Mutations in a nanobody designed against bacterial ribosomal protein bS6

Target, small ribosomal subunit protein bS6: MRKYELMLILNPELGDAGAATLLAEVKTELEAVGTKIDKEDIWGVKDLAYKINNSKTGYYVLFNLSLEKGDFFAVTNHFNLKKDIWRNMFVRLED

Starting nanobody (VHH): DVQLQASGGGSVQAGGSLRLSCVASQNIRRFDFMGWYRQVPGSQRERVALIGVTDAKYAGSVEGRFTISRDNAKNSIYLQMNNLKPEDSAVYYCRAFGDGAYWGQGTQVTVSS

The two are predicted to dock like this:
């Protein structure tokens, strides 16, 4: 079972309720490809180093994930098409 | 290409203090977050502390004892670890998030009871 961290930066104008709705979709897509969500760490609205979509802030969420087989290529492609997911980044955690 | 060099680990008795340093090969203003993670053998790395542009967040187990800081002029972040406990023993890794995600090599912290 391989361990990963997923960092998301979401549109901060979604607010907590809008972010929760989008995160439910994210979790459904992760689970559909066999991903176990070990932890969800919501940071909320934070300052960005550089503007994204003319915003100085973004809504930050971190996940700890487990995946036995495959990769996140298809999920990454879907996330890249969602207008309110401004960044997504999967990084393998060494055991 | 970003390189992160962590240092400052060592052995200390419980109740002692250590200060970890992480020097980046690039301007750290480019990163949204930097931080410290730790790993005990047989476990996954856990987030210990993250520092953003203006604020920081800590794991509950270290809050009040550890302080993360950044020095943009030196392209460095630091972790001041006070009141160390045996359960803080781990390899500590520096990390940066921005246009990519980067890891430093680990530095061992060992706390004796």
């Amino acid at each position: 079972m391989r361990k990963y961290e997923l960092m998301l930066i979401l549109n901060p104008e979604l607010g907590d309720a809008g972010a929760a709705t989008l995160l439910a979709e994210v979790k459904t897509e992760l689970e559909a490809v066999g991903t176990k969500i070990d932890k969800e760490d919501i940071w909320g609205v934070k300052d960005l180093a550089y503007k994204i979509n003319n915003s100085k802030t973004g809504y930050y969420v971190l996940f700890n994930l487990s995946l036995e087989k495959g990769d996140f290529f298809a999920v990454t492609n879907h996330f890249n098409l969602k207008k309110d997911i401004w960044r997504n980044m999967f990084v393998r955690l060494e055991d | 290409d970003v390189q992160l060099q962590a240092s400052g680990g060592g052995s200390v008795q419980a109740g002692g203090s250590l200060r970890l340093s992480c020097v980046a090969s690039q301007n750290i203003r480019r990163f949204d977050f930097m931080g410290w993670y730790r790993q005990v053998p047989g476990s996954q790395r856990e987030r210990v502390a993250l520092i953003g542009v203006t604020d920081a967040k800590y794991a509950g187990s270290v809050e009040g004892r550890f302080t993360i800081s950044r020095d943009n002029a030196k392209n460095s972040i630091y972790l001041q670890m006070n009141n160390l406990k045996p359960e803080d023993s781990a390899v500590y890794y520096c990390r940066a998030f921005g246009d990519g995600a980067y890891w430093g090599q680990g530095t061992q912290v060992t706390v004796s009871s």

The site is a face of the target's β-sheet and its adjoining loops. Target residues Met7, Trp43, Tyr60 and Val91 offer hydrophobic surface, Glu5, Asp41 and Lys46 offer charge, and Leu48, Ala49 and Tyr50 form a loop beside the strands. Numbering is sequential along each chain and follows no antibody scheme. All structures and outcomes here are computed predictions, untested by experiment. Each mutant is compared with the parent sequence, the best design up to that point, and every mutation is in the nanobody.

Mutant 1. Gly98→Tyr, in CDR3, leaves the ranking about the same. The new ring, like the glycine, only grazes the target's Met89, although the binder's Gln44 gains a contact with the target's Glu94.

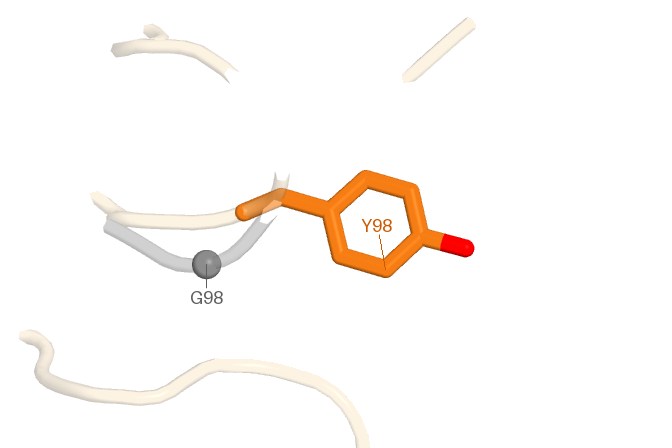
Gly98→Tyr, with the old binder overlaid on the new pose and no target residue near enough to draw; close-ups show old side chains in gray, new ones in orange and target residues in blue. Only one of the repeated predictions is pictured each time, with dashes for its possible hydrogen bonds; some don't hold up in repeat predictions, and the text doesn't count them.

Mutant 2. Phe33→Leu, in CDR1, is predicted to bind about as well as the parent. Leucine keeps the hydrophobic contacts with the target's Trp43 and Tyr60 and gives up Met7, apparently at little cost.

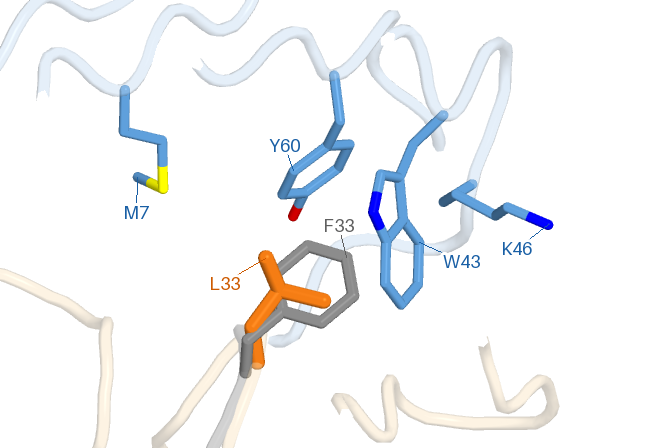
Phe33→Leu with target Met7, Trp43, Lys46 and Tyr60.

Mutant 3. Arg30→Asn, in CDR1, is expected neither to help nor to hurt. Arginine rests against the target's Tyr50, whereas the shorter asparagine hardly reaches it, suggesting that this contact contributes little.

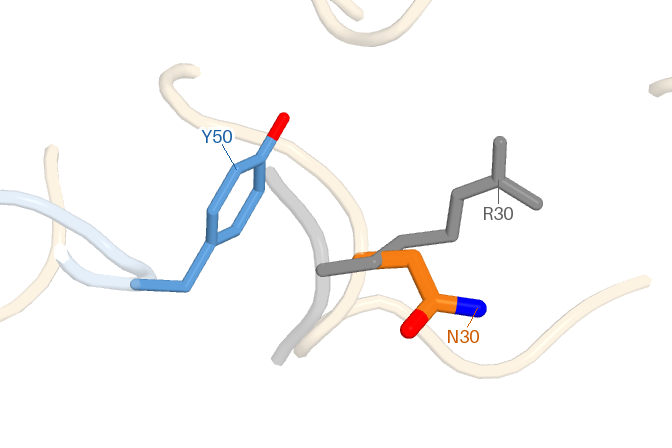
Arg30→Asn with target Tyr50.

Mutant 4. Phe33→Trp in CDR1, together with Val53→Ala in CDR2, ranks worse. No reliable pose emerges. In the parent, Phe33 lies against the target's Met7, Trp43 and Tyr60, and Val53 against its Asp47 and Ala49. Tryptophan may crowd the first patch or alanine underfill the second; the pair cannot separate these possibilities.

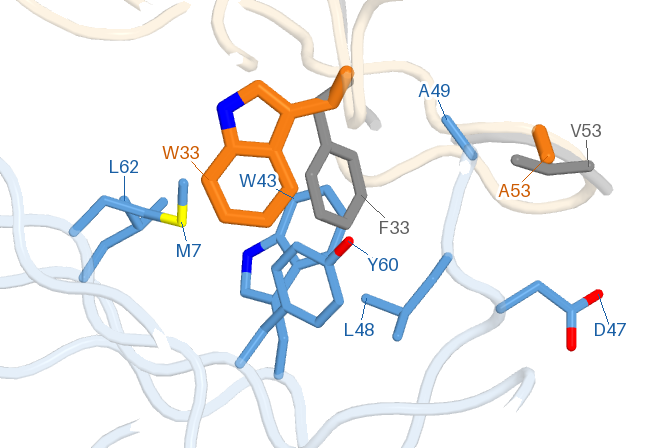
Phe33→Trp and Val53→Ala with target residues including Met7, Trp43, Asp47, Ala49 and Tyr60.

Mutant 5. With Thr54→Ser in CDR2, predicted binding is essentially unchanged. Serine retains the hydroxyl and the hydrogen bond to the target's Asp47, so threonine's methyl group seems dispensable.

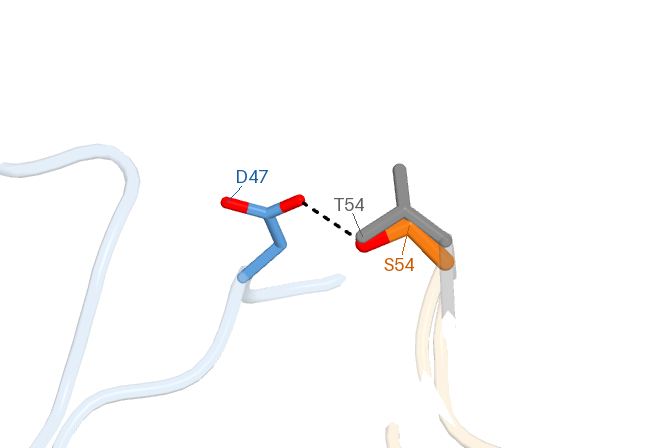
Thr54→Ser with target Asp47.

Mutant 6. Lys57→Arg, in CDR2, ranks level with the parent. Both long, positive side chains form a salt bridge with the target's Asp41 and lie along its Trp43. Arginine adds a hydrogen bond to the backbone of target Ile42, without evident benefit.

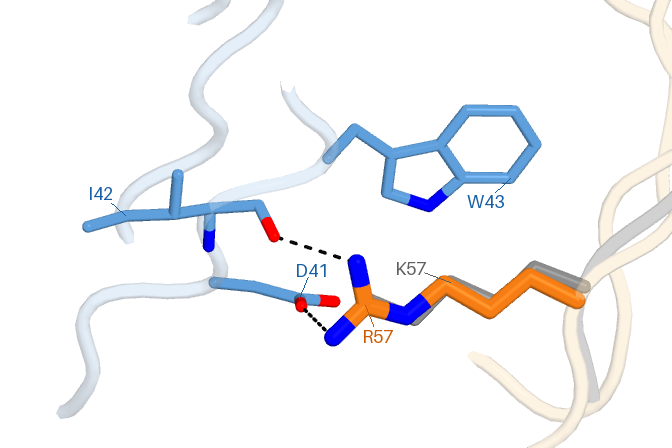
Lys57→Arg with target Asp41, Ile42 and Trp43.

Mutant 7. Lys57→Gly is predicted to bind worse. The complex cannot be modelled with confidence. Glycine has neither a charge for the target's Asp41 nor a side chain to cover its Trp43, and losing these features, which arginine preserves, is a plausible cause.

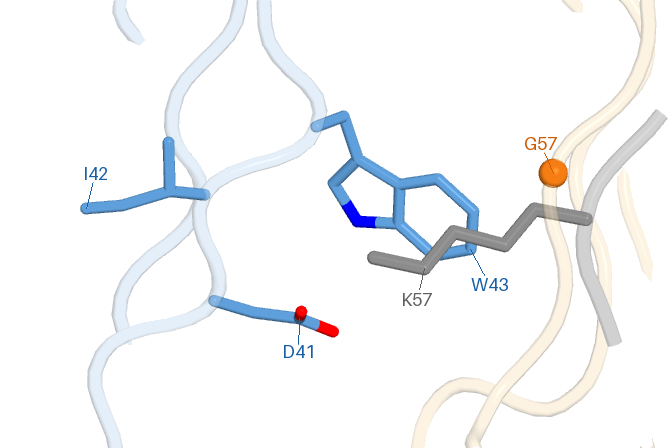
Lys57→Gly with target Asp41, Ile42 and Trp43.

Mutant 8. Combining Arg29→Ile in CDR1 with Asp55→Glu in CDR2 is expected to hurt. The pose becomes uncertain. In the parent, Arg29 only brushes the target's Ala49 and Tyr50, while Asp55 forms a salt bridge with its Lys46. Glutamate's extra length might disturb that pairing, but neither mutation is tested alone.

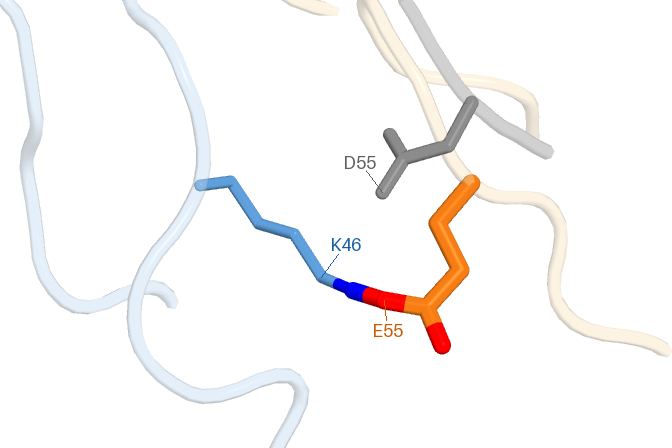
Asp55→Glu with target Lys46.

Mutant 9. Asp32→Ile in CDR1, paired with Asp55→Glu, ranks worse. The model gives no dependable placement. Asp32 hydrogen-bonds to the target's Tyr60 and Ala49 backbone, which an isoleucine side chain cannot do. Since Asp55→Glu also occurs in mutant 8, it could equally be responsible.

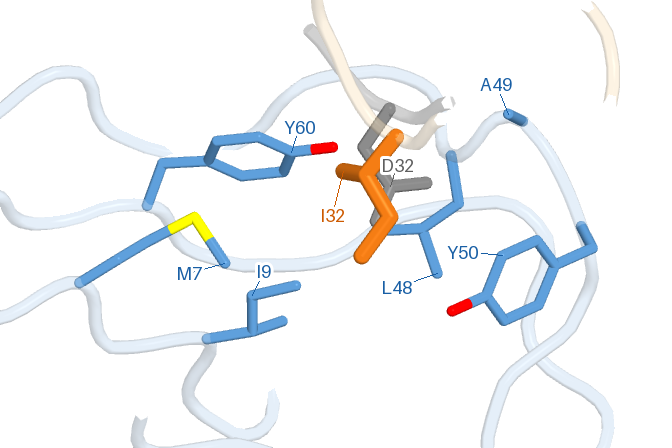
Asp32→Ile with target residues including Ile9, Ala49, Tyr50 and Tyr60.

Mutant 10. Arg30→Thr makes no appreciable difference to the ranking. Threonine maintains contact with the target's Tyr50. Along with the asparagine result, this suggests that position 30 needs neither length nor charge.

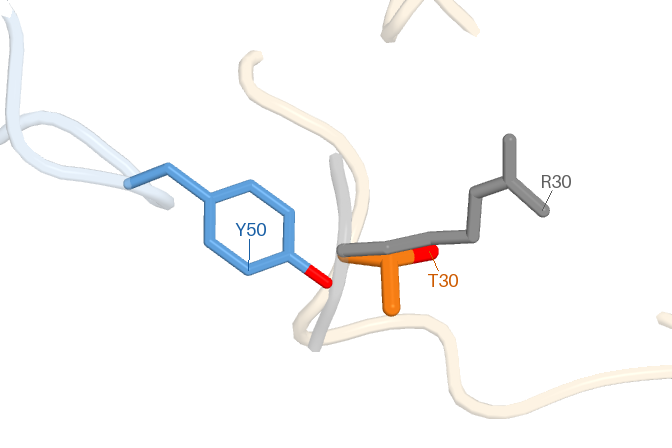
Arg30→Thr with target Tyr50.

Mutant 11. Predicted binding is worse with Arg95→Tyr, at the base of CDR3. No trustworthy pose is obtained. Arginine pairs with the target's Glu5 and leans on its Val91; a rigid, neutral ring cannot form that salt bridge and may fit the space poorly.

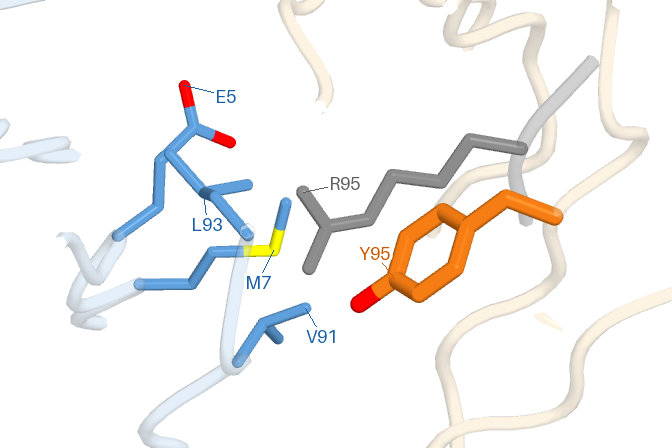
Arg95→Tyr with target Glu5, Met7, Val91 and Leu93.

Mutant 12. Asp32→His is predicted to bind better. Histidine gives up the hydrogen bond to the target's Tyr60 but keeps the one to the Ala49 backbone, and its ring nestles among target Ile9, Leu48, Ala49, Tyr50 and Tyr60. A compact polar ring probably suits this pocket, which has largely nonpolar walls and an available backbone group. In the framework, Arg45 gains a backbone-to-backbone hydrogen bond with target Leu93, and Trp103 meets target Val91. This mutant becomes the parent sequence.

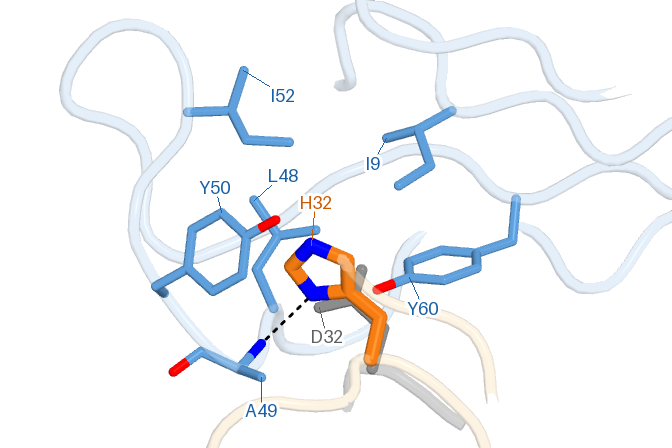
Asp32→His with target Ile9, Leu48, Ala49, Tyr50, Ile52 and Tyr60.

Mutant 13. His32→Trp ranks worse than the new parent. The larger ring reaches the target's Ile52 and Arg87 but loses Leu48 and the Ala49 hydrogen bond. The framework contacts just gained also disappear, although the binder's Ala101 regains target Val91. Extra bulk seems a poor exchange for histidine's fit, and His32 stays.

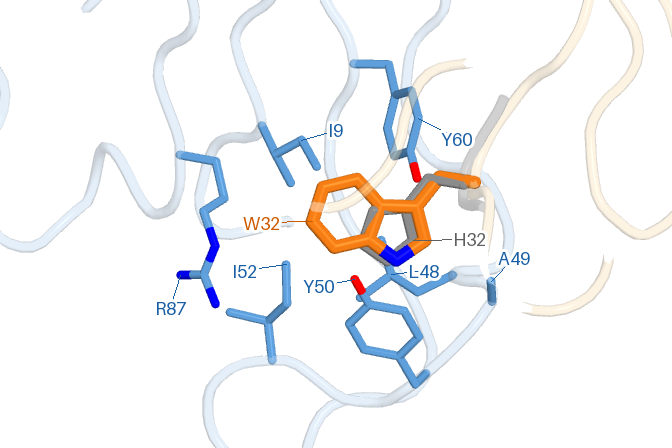
His32→Trp with target residues including Leu48, Ala49, Ile52 and Arg87.

Mutant 14. Gly98→Tyr, now on the His32 background, is expected to help. Glycine skims the target's Tyr50 and tyrosine only skims its Met89, so local contacts do not explain the gain. Elsewhere, the binder's Arg45 forms a salt bridge with target Asp95, and Trp103 hydrogen-bonds to the backbone of target Arg92. The contrast with mutant 1 suggests an indirect effect that depends on His32. Tyr98 is carried forward.

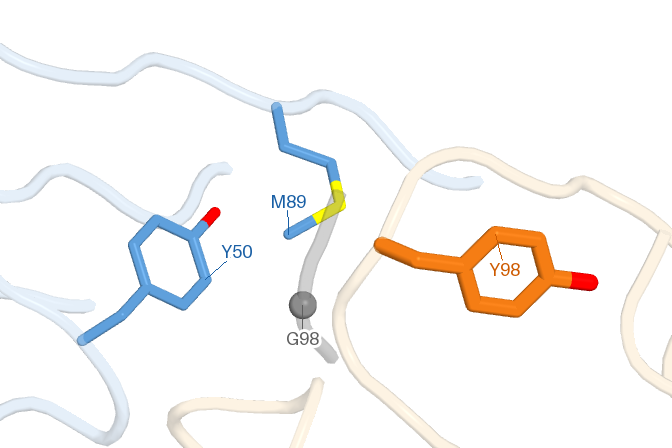
Gly98→Tyr with target Tyr50 and Met89.

Mutant 15. Phe33→Leu, made in this parent, ranks better. Leucine stays against the target's Trp43 and Tyr60 while releasing Met7 and Lys46. Shedding contacts does not itself explain an improvement. Because the same mutation is neutral in mutant 2, the smaller side chain may fit better specifically alongside His32 and Tyr98. Leu33 joins the parent sequence.

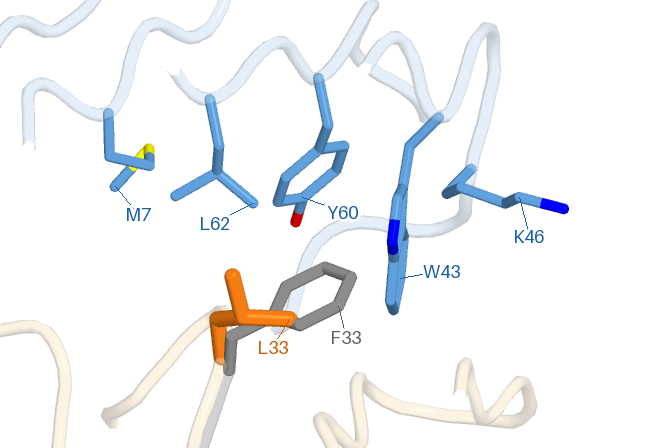
Phe33→Leu with target Met7, Trp43, Lys46, Tyr60 and Leu62.

Mutant 16. Arg30→Gln is predicted to bind much as the parent does. Both side chains sit at the fringe of the target's Ala49 and Tyr50, and the binder's Phe97 loses target Met89 without apparent penalty. Arg30 is retained.

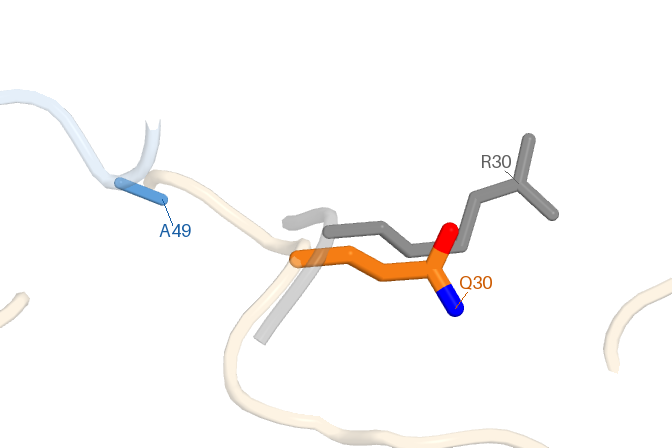
Arg30→Gln with target Ala49.

Mutant 17. Phe97→Leu with Gly100→Gln, both in CDR3, is predicted to bind better. Phenylalanine covers the target's Glu5, Met7, Leu62 and Met89, whereas leucine makes only glancing contact; Gln100, like glycine, just grazes Met89. The binder's Tyr98, however, now settles against target Met7 and Leu8 and hydrogen-bonds to the Leu8 backbone. This may outweigh the lost Arg95 salt bridge to target Glu5 and the lost contacts of Ala101 with target Val91 and Trp103 with target Leu93. Leucine could be making room for tyrosine, but neither mutation can be credited alone. Both are carried forward.

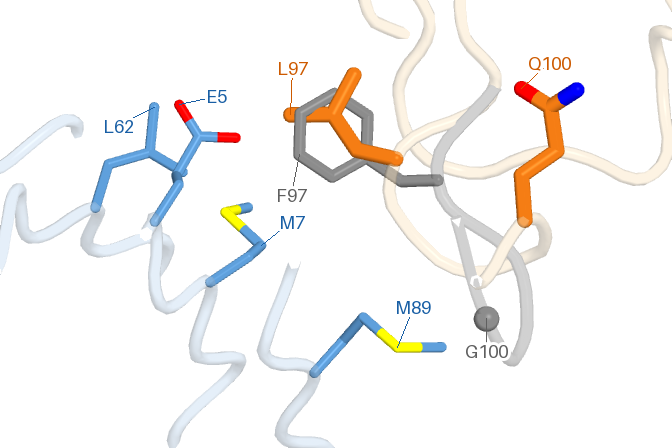
Phe97→Leu and Gly100→Gln with target Glu5, Met7, Leu62 and Met89.

Mutant 18. His32→Phe, combined with Ala101→Val in CDR3, ranks far worse. Phenylalanine occupies much of the same pocket and reaches the target's Ile52, but loses Tyr60 and the Ala49 hydrogen bond. Valine presses more closely on target Val91, and the Arg95 salt bridge returns. Meanwhile, the binder's Tyr37 loses close contact with target Glu5, and Gln44 and Arg45 no longer lie against target Leu93. The missing hydrogen bond echoes mutant 13, though valine may share the blame. Neither mutation is kept.

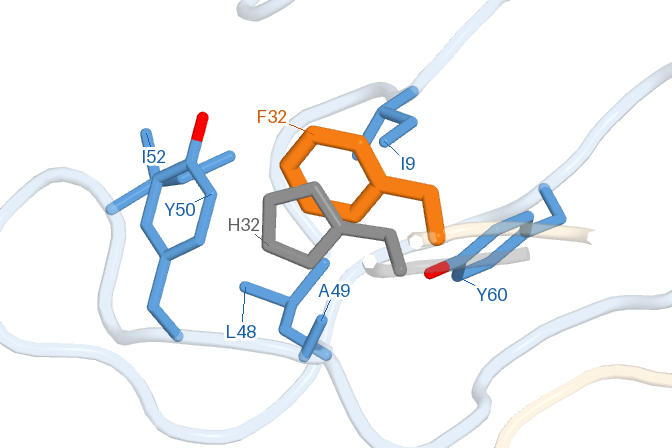
His32→Phe with target Ile9, Leu48, Ala49, Tyr50, Ile52 and Tyr60.

Mutant 19. Thr54→Val with Lys57→Leu is expected to hurt greatly. Local contacts offer little explanation: position 54 is marginal to the target's Asp47 before and after, and leucine touches its Trp43 as lysine does, the Asp41 salt bridge being already absent in the parent. Farther away, the binder's Tyr98 loses target Met7 and the Leu8 hydrogen bond, and Gln44 loses target Leu93, while Arg95 and Ala101 recover their earlier contacts. Removing a hydroxyl and a positive charge near acidic target residues may shift the pose, but the two effects are not separable. The parent sequence stands.

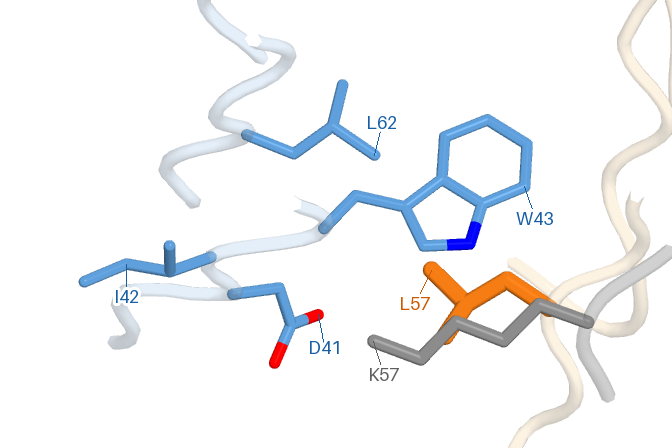
Lys57→Leu with target Asp41, Ile42, Trp43 and Leu62.

The best design overall is mutant 17, carrying Asp32→His, Phe33→Leu, Phe97→Leu, Gly98→Tyr and Gly100→Gln. It ranks far better than the starting nanobody, and its interface is predicted with confidence.

Final sequence: DVQLQASGGGSVQAGGSLRLSCVASQNIRRFHLMGWYRQVPGSQRERVALIGVTDAKYAGSVEGRFTISRDNAKNSIYLQMNNLKPEDSAVYYCRALYDQAYWGQGTQVTVSS

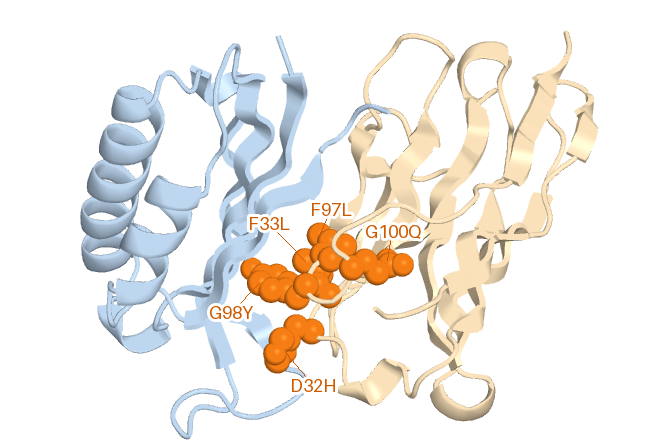
The final complex, with the target in pale blue, the binder in pale orange and side chains that differ from the start as orange spheres.

Against this target, the predictions favor a compact, hydrogen-bonding ring at binder position 32, where histidine fills the pocket between target Ile9, Tyr50 and Tyr60 and bonds to the Ala49 backbone. With that in place, they favor tyrosine at 98 and then leucine at 33, against target Trp43 and Tyr60. In the presence of Leu97 and Gln100, Tyr98 lies along target Met7, Leu8, Ile9 and Arg87. Position 57 appears to need a long, positive side chain beside target Trp43, position 54 accepts either small hydroxyl residue, and position 30 tolerates varied polar ones.

The modelled interface also rests on binder residues that are never varied alone. Val53 lies against the target's Asp47, Leu48 and Ala49, and Asp55 pairs with its Lys46. In the framework, Tyr37 and Arg47 engage target Glu5, Arg47 also pairs with Asp41, and Gln44, Arg45 and Trp103 hold the target's C-terminal stretch.

The predictions disfavor tryptophan at 32, glycine at 57 and, on the starting background, tyrosine at 95. Paired mutations give weaker grounds for avoiding isoleucine or phenylalanine at 32, tryptophan at 33, glutamate at 55 and hydrophobic replacements at 54 and 57. Overall, they favor close fit with backbone hydrogen bonding over added bulk, and they show that a mutation neutral in one parent can be expected to help in another.